Biochemist: This site mixes hydrophobic patches of leucine and proline with helices that expose both acidic and basic side chains. How does a small protein cover the first without mismatching the second?

Structural biologist: That is the problem for this 72-residue minibinder, whose target is a GntR family regulatory protein from Sinosporangium album. All structures and binding effects here are computed, not measured.

Biochemist: The target sequence is: MPLPQQIAACLRADIHNGTLLPGQPLPSELRLAQQHGVCRHTVRCAIALLREQGTIYTIRAEGSYVGPRTAPKLRPPLKYEEIADDLRRQIHDGRLPTGRRLPNETTLATRYAVARDTIRAAINLLRDSRHVHTLPRRGTFITH

The starting binder, our first reference, is: MSEKEERILRMLARLLSKYRGEAVSFEYLGYSKRRDLFYFRVGPSAPLLGISKEDLLKMIDYYEEEIKKEEQ

This is the structural model for those sequences.
Amino acid sequence: MPLPQQIAACLRADIHNGTLLPGQPLPSELRLAQQHGVCRHTVRCAIALLREQGTIYTIRAEGSYVGPRTAPKLRPPLKYEEIADDLRRQIHDGRLPTGRRLPNETTLATRYAVARDTIRAAINLLRDSRHVHTLPRRGTFITH
Amino acid sequence: MSEKEERILRMLARLLSKYRGEAVSFEYLGYSKRRDLFYFRVGPSAPLLGISKEDLLKMIDYYEEEIKKEEQ
């Protein structure tokens, strides 16, 4: 089986077993290429096969989505949402212990290679979800 | 998040389990006031996904219909 057809079959299997949900955006071509150990051209060919079969659809300037078109669209995370999720997982895993201080914004900005405003947005999401709380002049702390 | 919205998210988790035929690992991250989106993940390796309240209700309707089709 040609390599693009193999990748398309893997993606179809992920769709069938619910790993990729109806209305979900496909991972980027770069991420898919990394996941499958192939070049991006091969991924583009696989996506084209899935599109021809009606398994996915493409919206200009938005990318490709798992069909059918009638499924409500799911949104991919923005960078700050990915960072918030990664921090939440560290809290859940105990790598950021409850009651301890969250690393400061400068440290986090360096670790994630983003602007401090992006880190502030991620912390705001965690605060809104009650994973952290901020004490004036004391800092931001992991909530139990 | 309101008690009503929490119930809606739990309903989606149950419908996904029923649709797949197995329990799903549904993780709720939180709600973004700025974007009016609820963020969740279905499985530890799955990507984070966002959904508006309106689309969350549509997704519930969608899975309810898909389950009925398969049972008939």

The first mutant puts lysine in place of Glu27, leucine in place of Lys33 and asparagine in place of Leu48. What do the originals touch?

Structural biologist: Glu27 forms a salt bridge with target Arg88, Lys33 has no stable partner, and Leu48, in a loop, rests on target Pro77, Glu81 and Asp85. Predicted affinity is about the same, so the reference stays. The salt bridge goes, Leu33 finds no partner and Asn48 only grazes the target. The contacts don't explain why this costs so little.

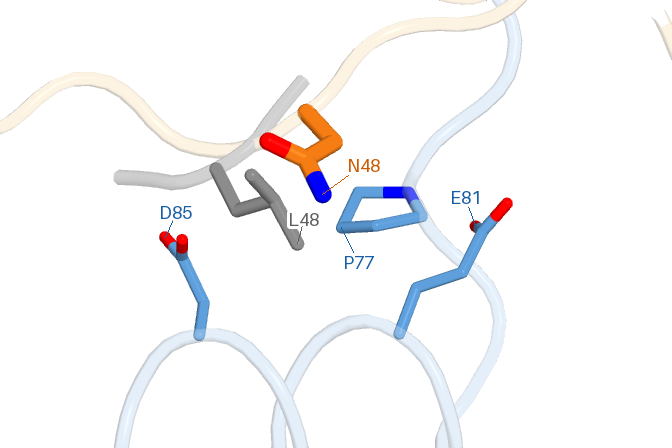
Asparagine in place of Leu48 near target Pro77, Glu81 and Asp85, with the old side chain gray, the new one orange and target residues blue. Throughout, dashed lines are the polar contacts of just the one model drawn; some don't hold up in repeat predictions, and the text doesn't count them.

Biochemist: What about histidine in place of Leu48, alone?

Structural biologist: Against that same proline and its acidic neighbors, predicted affinity is lower. No reliable bound arrangement emerges. Since the mutant with asparagine is tolerated, the trouble may be the ring's shape more than its polarity.

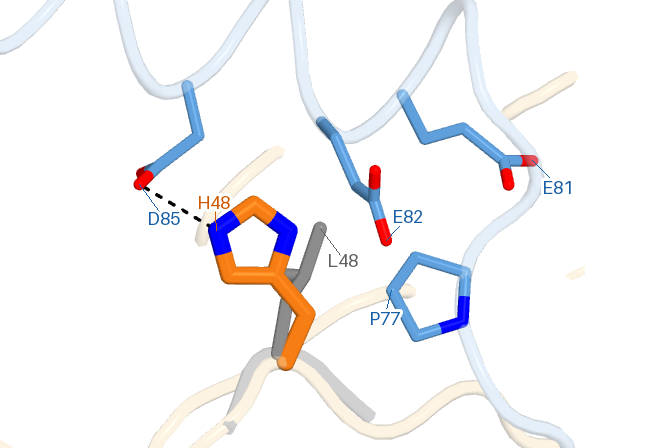
Histidine in place of Leu48, with target Pro77, Glu81, Glu82 and Asp85.

Biochemist: And methionine in place of Leu49?

Structural biologist: Leu49, on the binder's third strand, lies against target Gln24 and Leu74. Predicted affinity is essentially unchanged, and the reference keeps leucine. Methionine retains those partners and reaches target Pro76, so a flexible hydrophobic chain appears to do the same job.

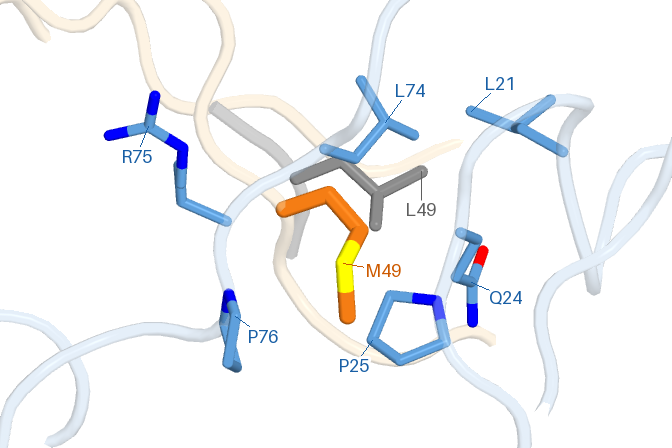
Methionine in place of Leu49, with target Gln24, Leu74 and Pro76.

Biochemist: Next, valine in place of Ser32, and tryptophan in place of both Leu37 and Ile51?

Structural biologist: On the target, Ser32 brushes Tyr80 and Leu125, Leu37 meets Arg75, and Ile51 meets Leu74. This mutant has lower predicted affinity, and its placement is uncertain. The large indole rings may crowd the target loop, though no single mutation can be blamed.

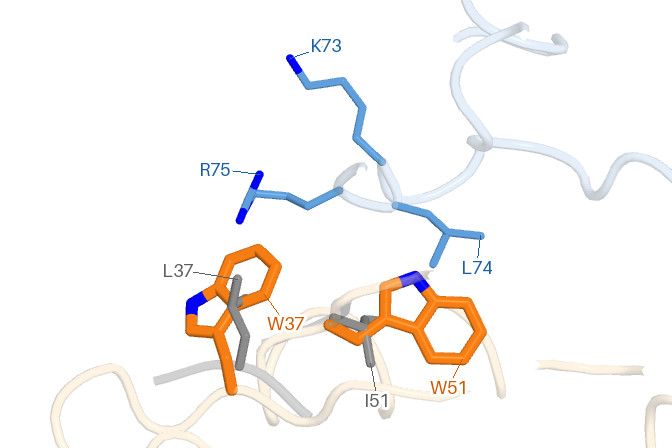
Tryptophan in place of Leu37 and Ile51, overlaid on the reference pose near target Leu74 and Arg75.

Biochemist: How about leucine in place of Pro47 with tyrosine in place of Leu49?

Structural biologist: Pro47 just reaches target Gln24, while Leu49 covers that residue and Leu74. Predicted affinity comes out lower, with no dependable model of the complex. Losing proline may loosen the binder's loop, or rigid tyrosine may not fit where methionine does.

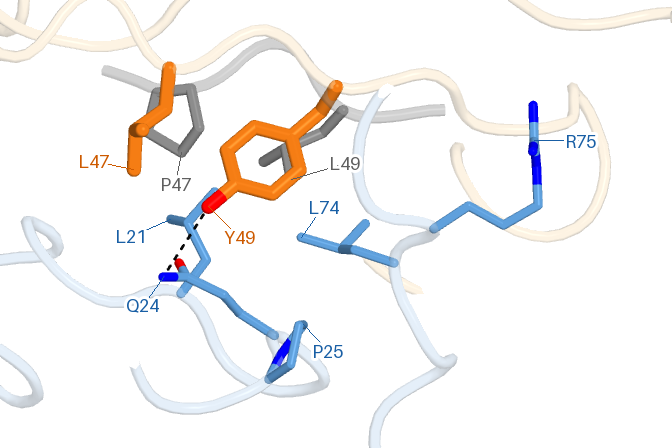
Leucine in place of Pro47 and tyrosine in place of Leu49, with target Leu21, Gln24 and Leu74.

Biochemist: Suppose we have arginine in place of Ile51, and phenylalanine in place of both Met59 and Tyr63?

Structural biologist: Ile51 and Met59 share target Leu74, Met59 also touches target Pro72, and Tyr63 skims target Leu21 and Pro22. The combination gives lower predicted affinity and no well-defined pose. Putting a charge against leucine is one plausible cost, but the phenylalanines could contribute.

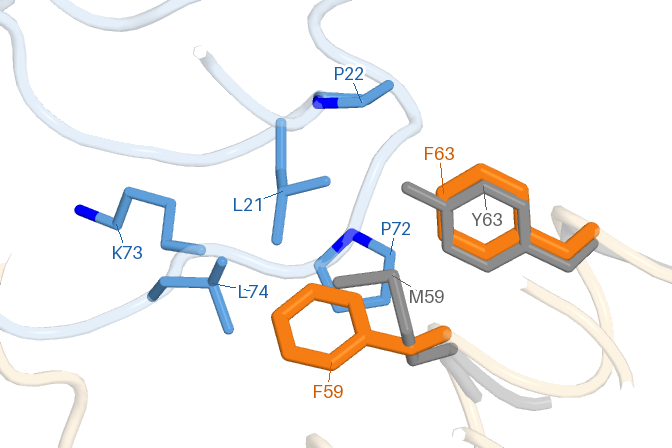
Phenylalanine in place of Met59 and Tyr63, overlaid on the reference pose near target Leu21, Pro22, Pro72 and Leu74.

Biochemist: What of tyrosine in place of both Arg35 and Ile51?

Structural biologist: Arg35, in a loop, pairs with target Glu81 but sits near the like charge of target Arg75; Ile51 lies on target Leu74. Predicted affinity is lower, and the binder has no clear position. Any relief from repulsion may be outweighed by losing the salt bridge or adding bulk at position 51.

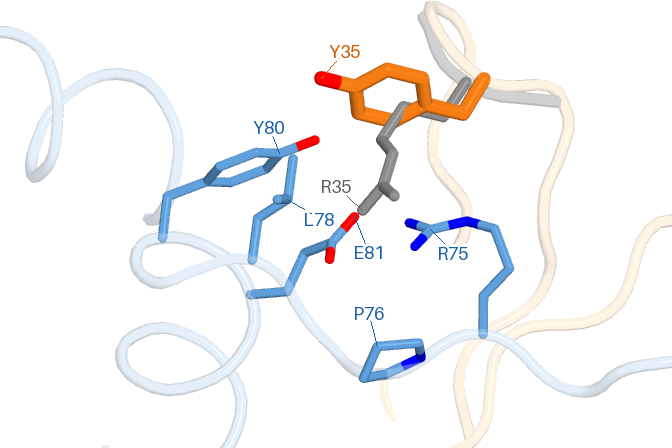
Tyrosine in place of Arg35, overlaid on the reference pose near target Arg75, Tyr80 and Glu81.

Biochemist: Take glutamine in place of Leu29, lysine in place of Arg35 and leucine in place of Met59.

Structural biologist: Leu29 leans on target Arg88, and its backbone hydrogen-bonds to target Ser129. Arg35 pairs with target Glu81, and Met59 covers target Pro72 and Leu74. Here the prediction is lower affinity, without a trustworthy pose. Lysine preserves the charge, so side-chain shape or the hydrophobic character of Leu29 may matter.

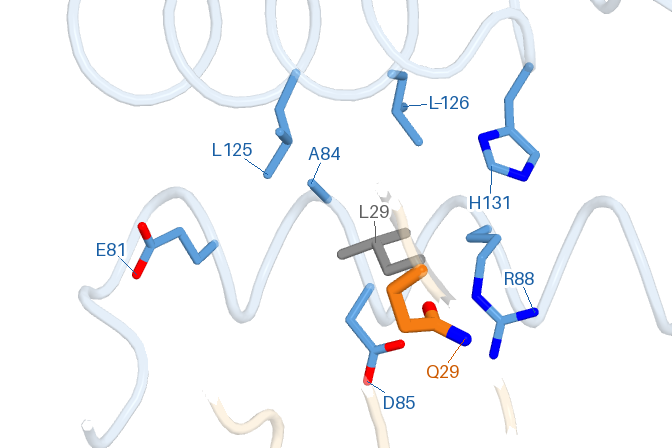
Glutamine in place of Leu29, overlaid on the reference pose near target Ala84, Arg88 and Leu125.

Biochemist: And lysine in place of Glu27, aspartate in place of Leu48 and methionine in place of Tyr62?

Structural biologist: Glu27 pairs with target Arg88, and Leu48 sits by target Glu81 and Asp85. Tyr62, on the second helix, spans target Pro22, Pro68, Ala71 and Pro72. Predicted affinity is lower, with the docking unresolved. Lys27 is tolerated in the first mutant, so suspicion falls on placing an acid among acids, or removing the ring from the prolines.

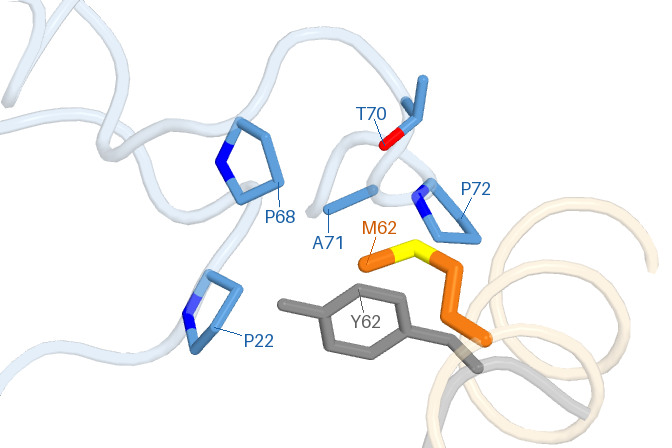
Methionine in place of Tyr62, overlaid on the reference pose near target Pro22, Pro68, Ala71 and Pro72.

Biochemist: What happens with tyrosine in place of Leu29, histidine in place of Phe40 and arginine in place of Met59?

Structural biologist: Leu29 rests on target Arg88, while Phe40 and Met59 both contact target Leu74. Together the mutations yield lower predicted affinity and no credible bound structure. Surrounding that leucine with more polar groups is a possible cause.

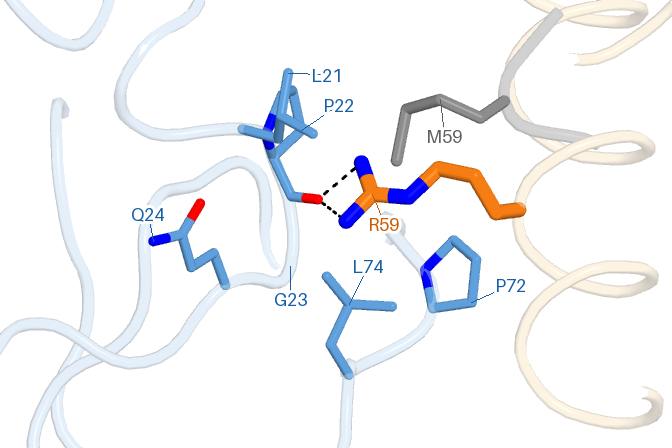
Arginine in place of Met59, with target Leu21, Pro72 and Leu74.

Biochemist: Then tryptophan in place of Arg35 and valine in place of Lys58?

Structural biologist: Arg35 has its salt bridge to target Glu81, and Lys58, on the second helix, touches target Pro72. For this pair predicted affinity is lower, and the pose is doubtful. Besides the missing charge pair, valine is short and a poor helix former, so either mutation could be responsible.

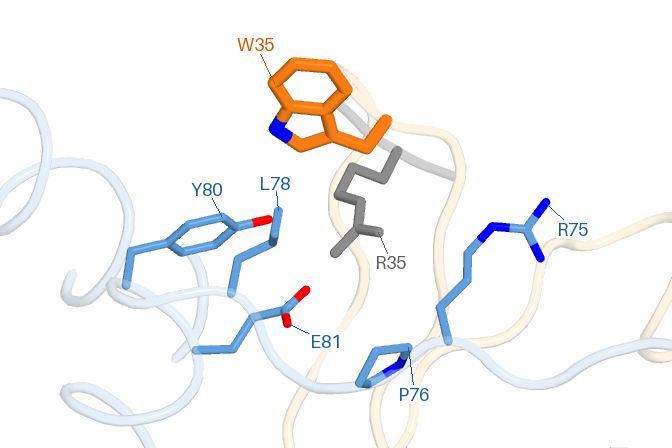
Tryptophan in place of Arg35, with target Arg75, Tyr80 and Glu81.

Biochemist: Consider phenylalanine in place of Leu37, methionine in place of Phe40 and lysine in place of Leu49.

Structural biologist: Leu37 lies along target Arg75, and the other two meet target Leu74. Lower affinity is predicted, with no settled placement. Lysine would bring a charge to a hydrophobic contact near an arginine, although its effect isn't isolated.

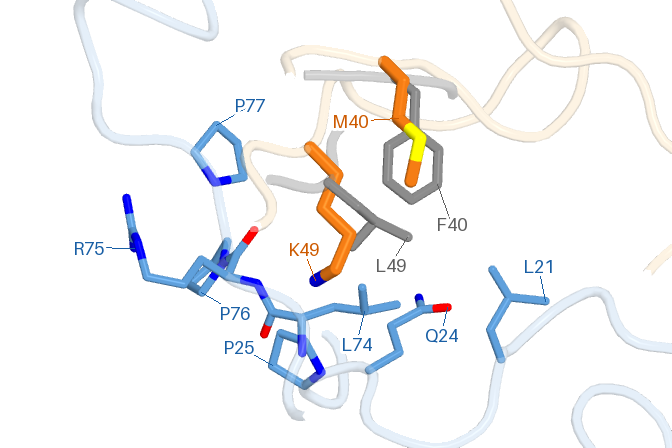
Lysine in place of Leu49 and methionine in place of Phe40, overlaid on the reference pose near target Gln24, Leu74 and Arg75.

Biochemist: What about tryptophan in place of Lys58?

Structural biologist: The lysine touches only target Pro72. Predicted affinity is much higher, and this mutant becomes the reference. Trp58 spreads over target Pro22, Pro68, Ala71 and Pro72. Proline rings pack well against aromatic faces, so the broad indole probably covers surface that a slender lysine cannot. Elsewhere, binder Tyr19 gains contact with target His16 and Asn17, including a hydrogen bond to the His16 backbone.

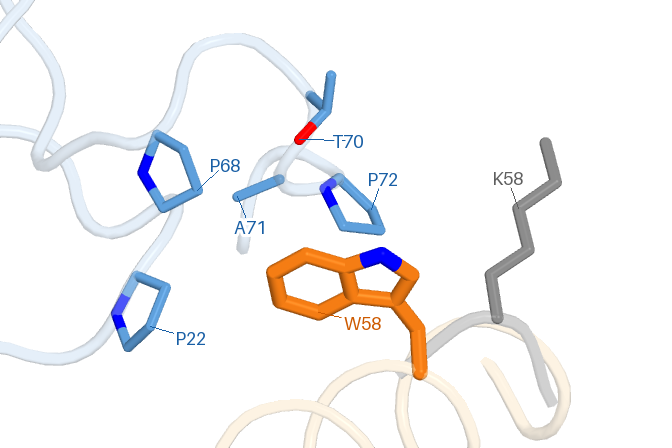
Tryptophan in place of Lys58, with target Pro22, Pro68, Ala71 and Pro72.

Biochemist: With Trp58 carried forward, what does histidine in place of Gly50 do?

Structural biologist: Gly50, on the third strand, makes a backbone-to-backbone hydrogen bond with target Arg75. Predicted affinity is much lower, so the reference stands. His50 lies against Arg75 without that bond, and binder Tyr19 loses its hold on target His16 and Asn17. The ring may fit poorly so close to the target backbone.

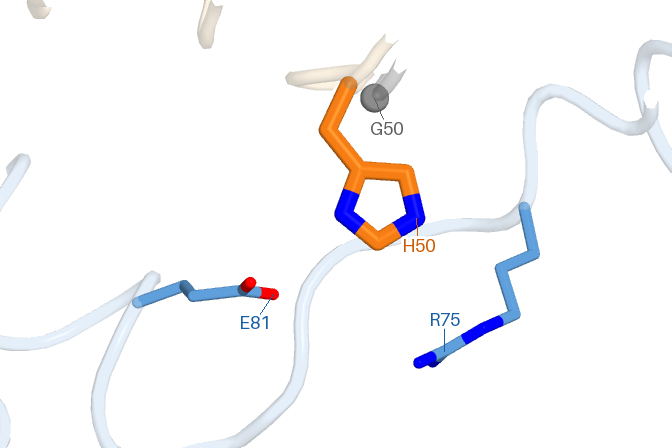
Histidine in place of Gly50, with target Arg75 and Glu81.

Biochemist: And glutamine in place of Asp36, valine in place of Gly50 and phenylalanine in place of Tyr62?

Structural biologist: Asp36 has no lasting partner, Gly50 has that backbone bond, and Tyr62 now rests on target Pro22 and Pro68. Predicted affinity is higher, and all three mutations enter the reference. Gln36 makes no steady contact, and Phe62 keeps the same prolines. Val50 also gives up the backbone bond, so that loss alone cannot explain the histidine result. It nestles against target Arg75, Pro77 and Glu81, suggesting that a compact, strand-favoring side chain suits the space, though the credit can't be divided.

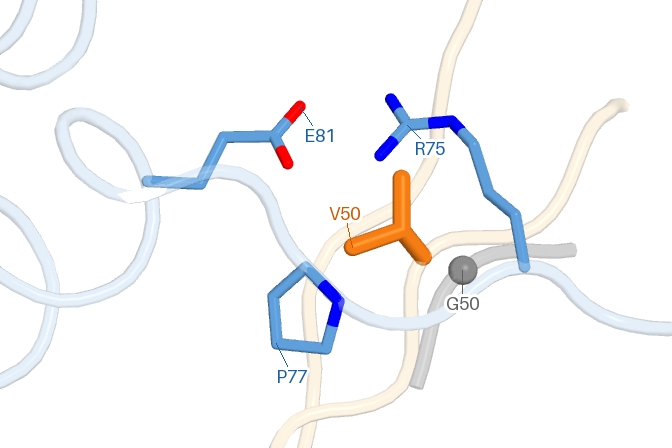
Valine in place of Gly50, with target Arg75, Pro77 and Glu81.

Biochemist: On the first helix, what about lysine in place of Ser17 and histidine in place of Arg20?

Structural biologist: Ser17 has no steady partner. In the current reference, Arg20 lies against target Asn17 and hydrogen-bonds to its backbone. The pair gives higher predicted affinity and is carried forward. Lys17 stays out of steady contact, while His20 bonds to the backbone of target His16 and touches target Asn17 and Gly18. Binder Ala46 and Pro47 also settle onto target Thr19 and Leu20. The shorter polar side chain may fit this helix end more closely, but Lys17 could help indirectly.

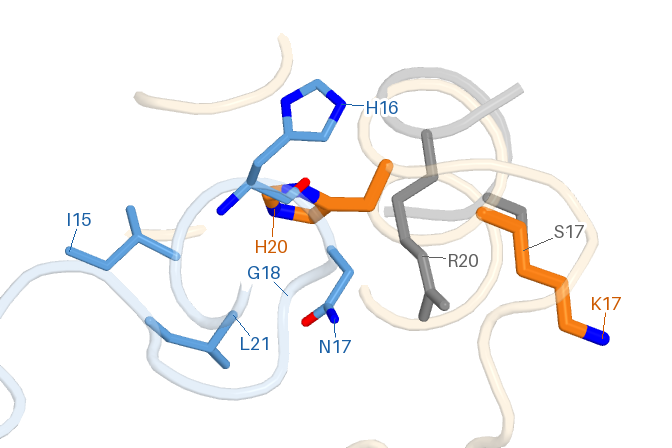
Histidine in place of Arg20 and lysine in place of Ser17, with target His16, Asn17 and Gly18.

Biochemist: And phenylalanine in place of His20 with tyrosine in place of Leu48?

Structural biologist: His20 holds the backbone of target His16, and Leu48 still rests on target Pro77, Glu81 and Asp85. Predicted affinity is far lower, and no convincing complex forms in the model. Phenylalanine's ring cannot make histidine's hydrogen bond, and tyrosine again puts a ring at position 48. Either could account for it.

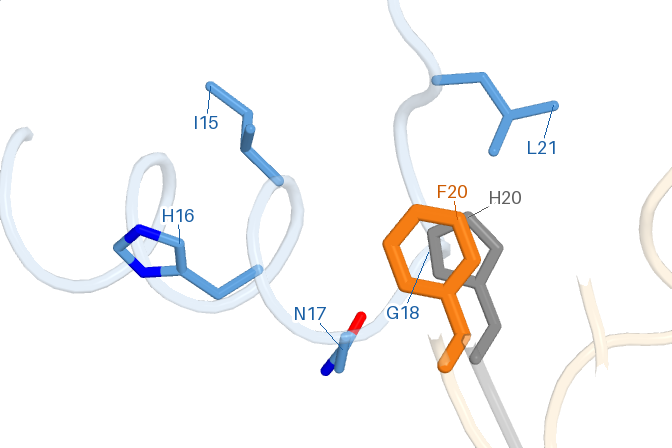
Phenylalanine in place of His20, with target His16, Asn17 and Gly18.

Biochemist: Which design is best overall?

Structural biologist: The reference carrying Lys17, His20, Gln36, Val50, Trp58 and Phe62. Its interface is confidently modelled, and its predicted affinity is much higher than the starting binder's.

Its sequence is: MSEKEERILRMLARLLKKYHGEAVSFEYLGYSKRRQLFYFRVGPSAPLLVISKEDLLWMIDFYEEEIKKEEQ

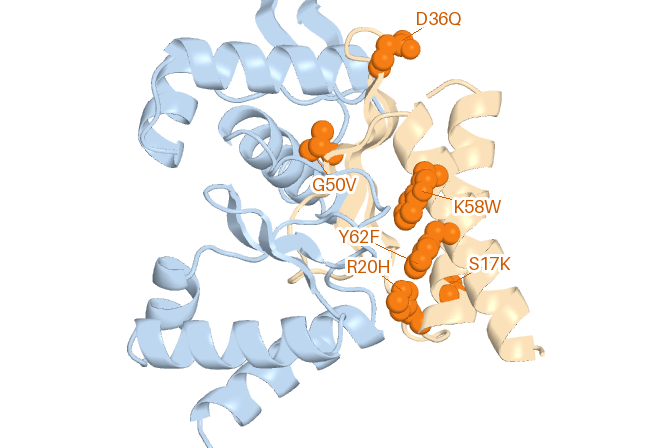
The final complex, with the target pale blue, the binder pale orange and side chains that differ from the start as orange spheres.

Biochemist: So what does this target want from a binder?

Structural biologist: The predictions favor aromatic faces on the target's patch of Pro22, Pro68 and Pro72. Tryptophan at binder position 58 has the clearest support, with phenylalanine at 62 beside it. They also favor aliphatic side chains along the target loop from Leu74 to Pro77: leucine at 48, leucine or methionine at 49, valine at 50 and isoleucine at 51.

Around these, the best model uses polar partners. Binder His20 bonds to the backbone of target His16, Arg35 now engages target Tyr80 and Asp128, and Tyr39 bonds to target Glu81. Binder Arg41 pairs with target Asp85, and Glu27 with target Arg88 and Arg89, though that glutamate seems dispensable.

The predictions argue against histidine at 48 or 50. More tentatively, because those mutations come in groups, they disfavor other rings at 48, 49 and 51, replacing Arg35, new charges against target Leu74, and an acid facing target Glu81 and Asp85.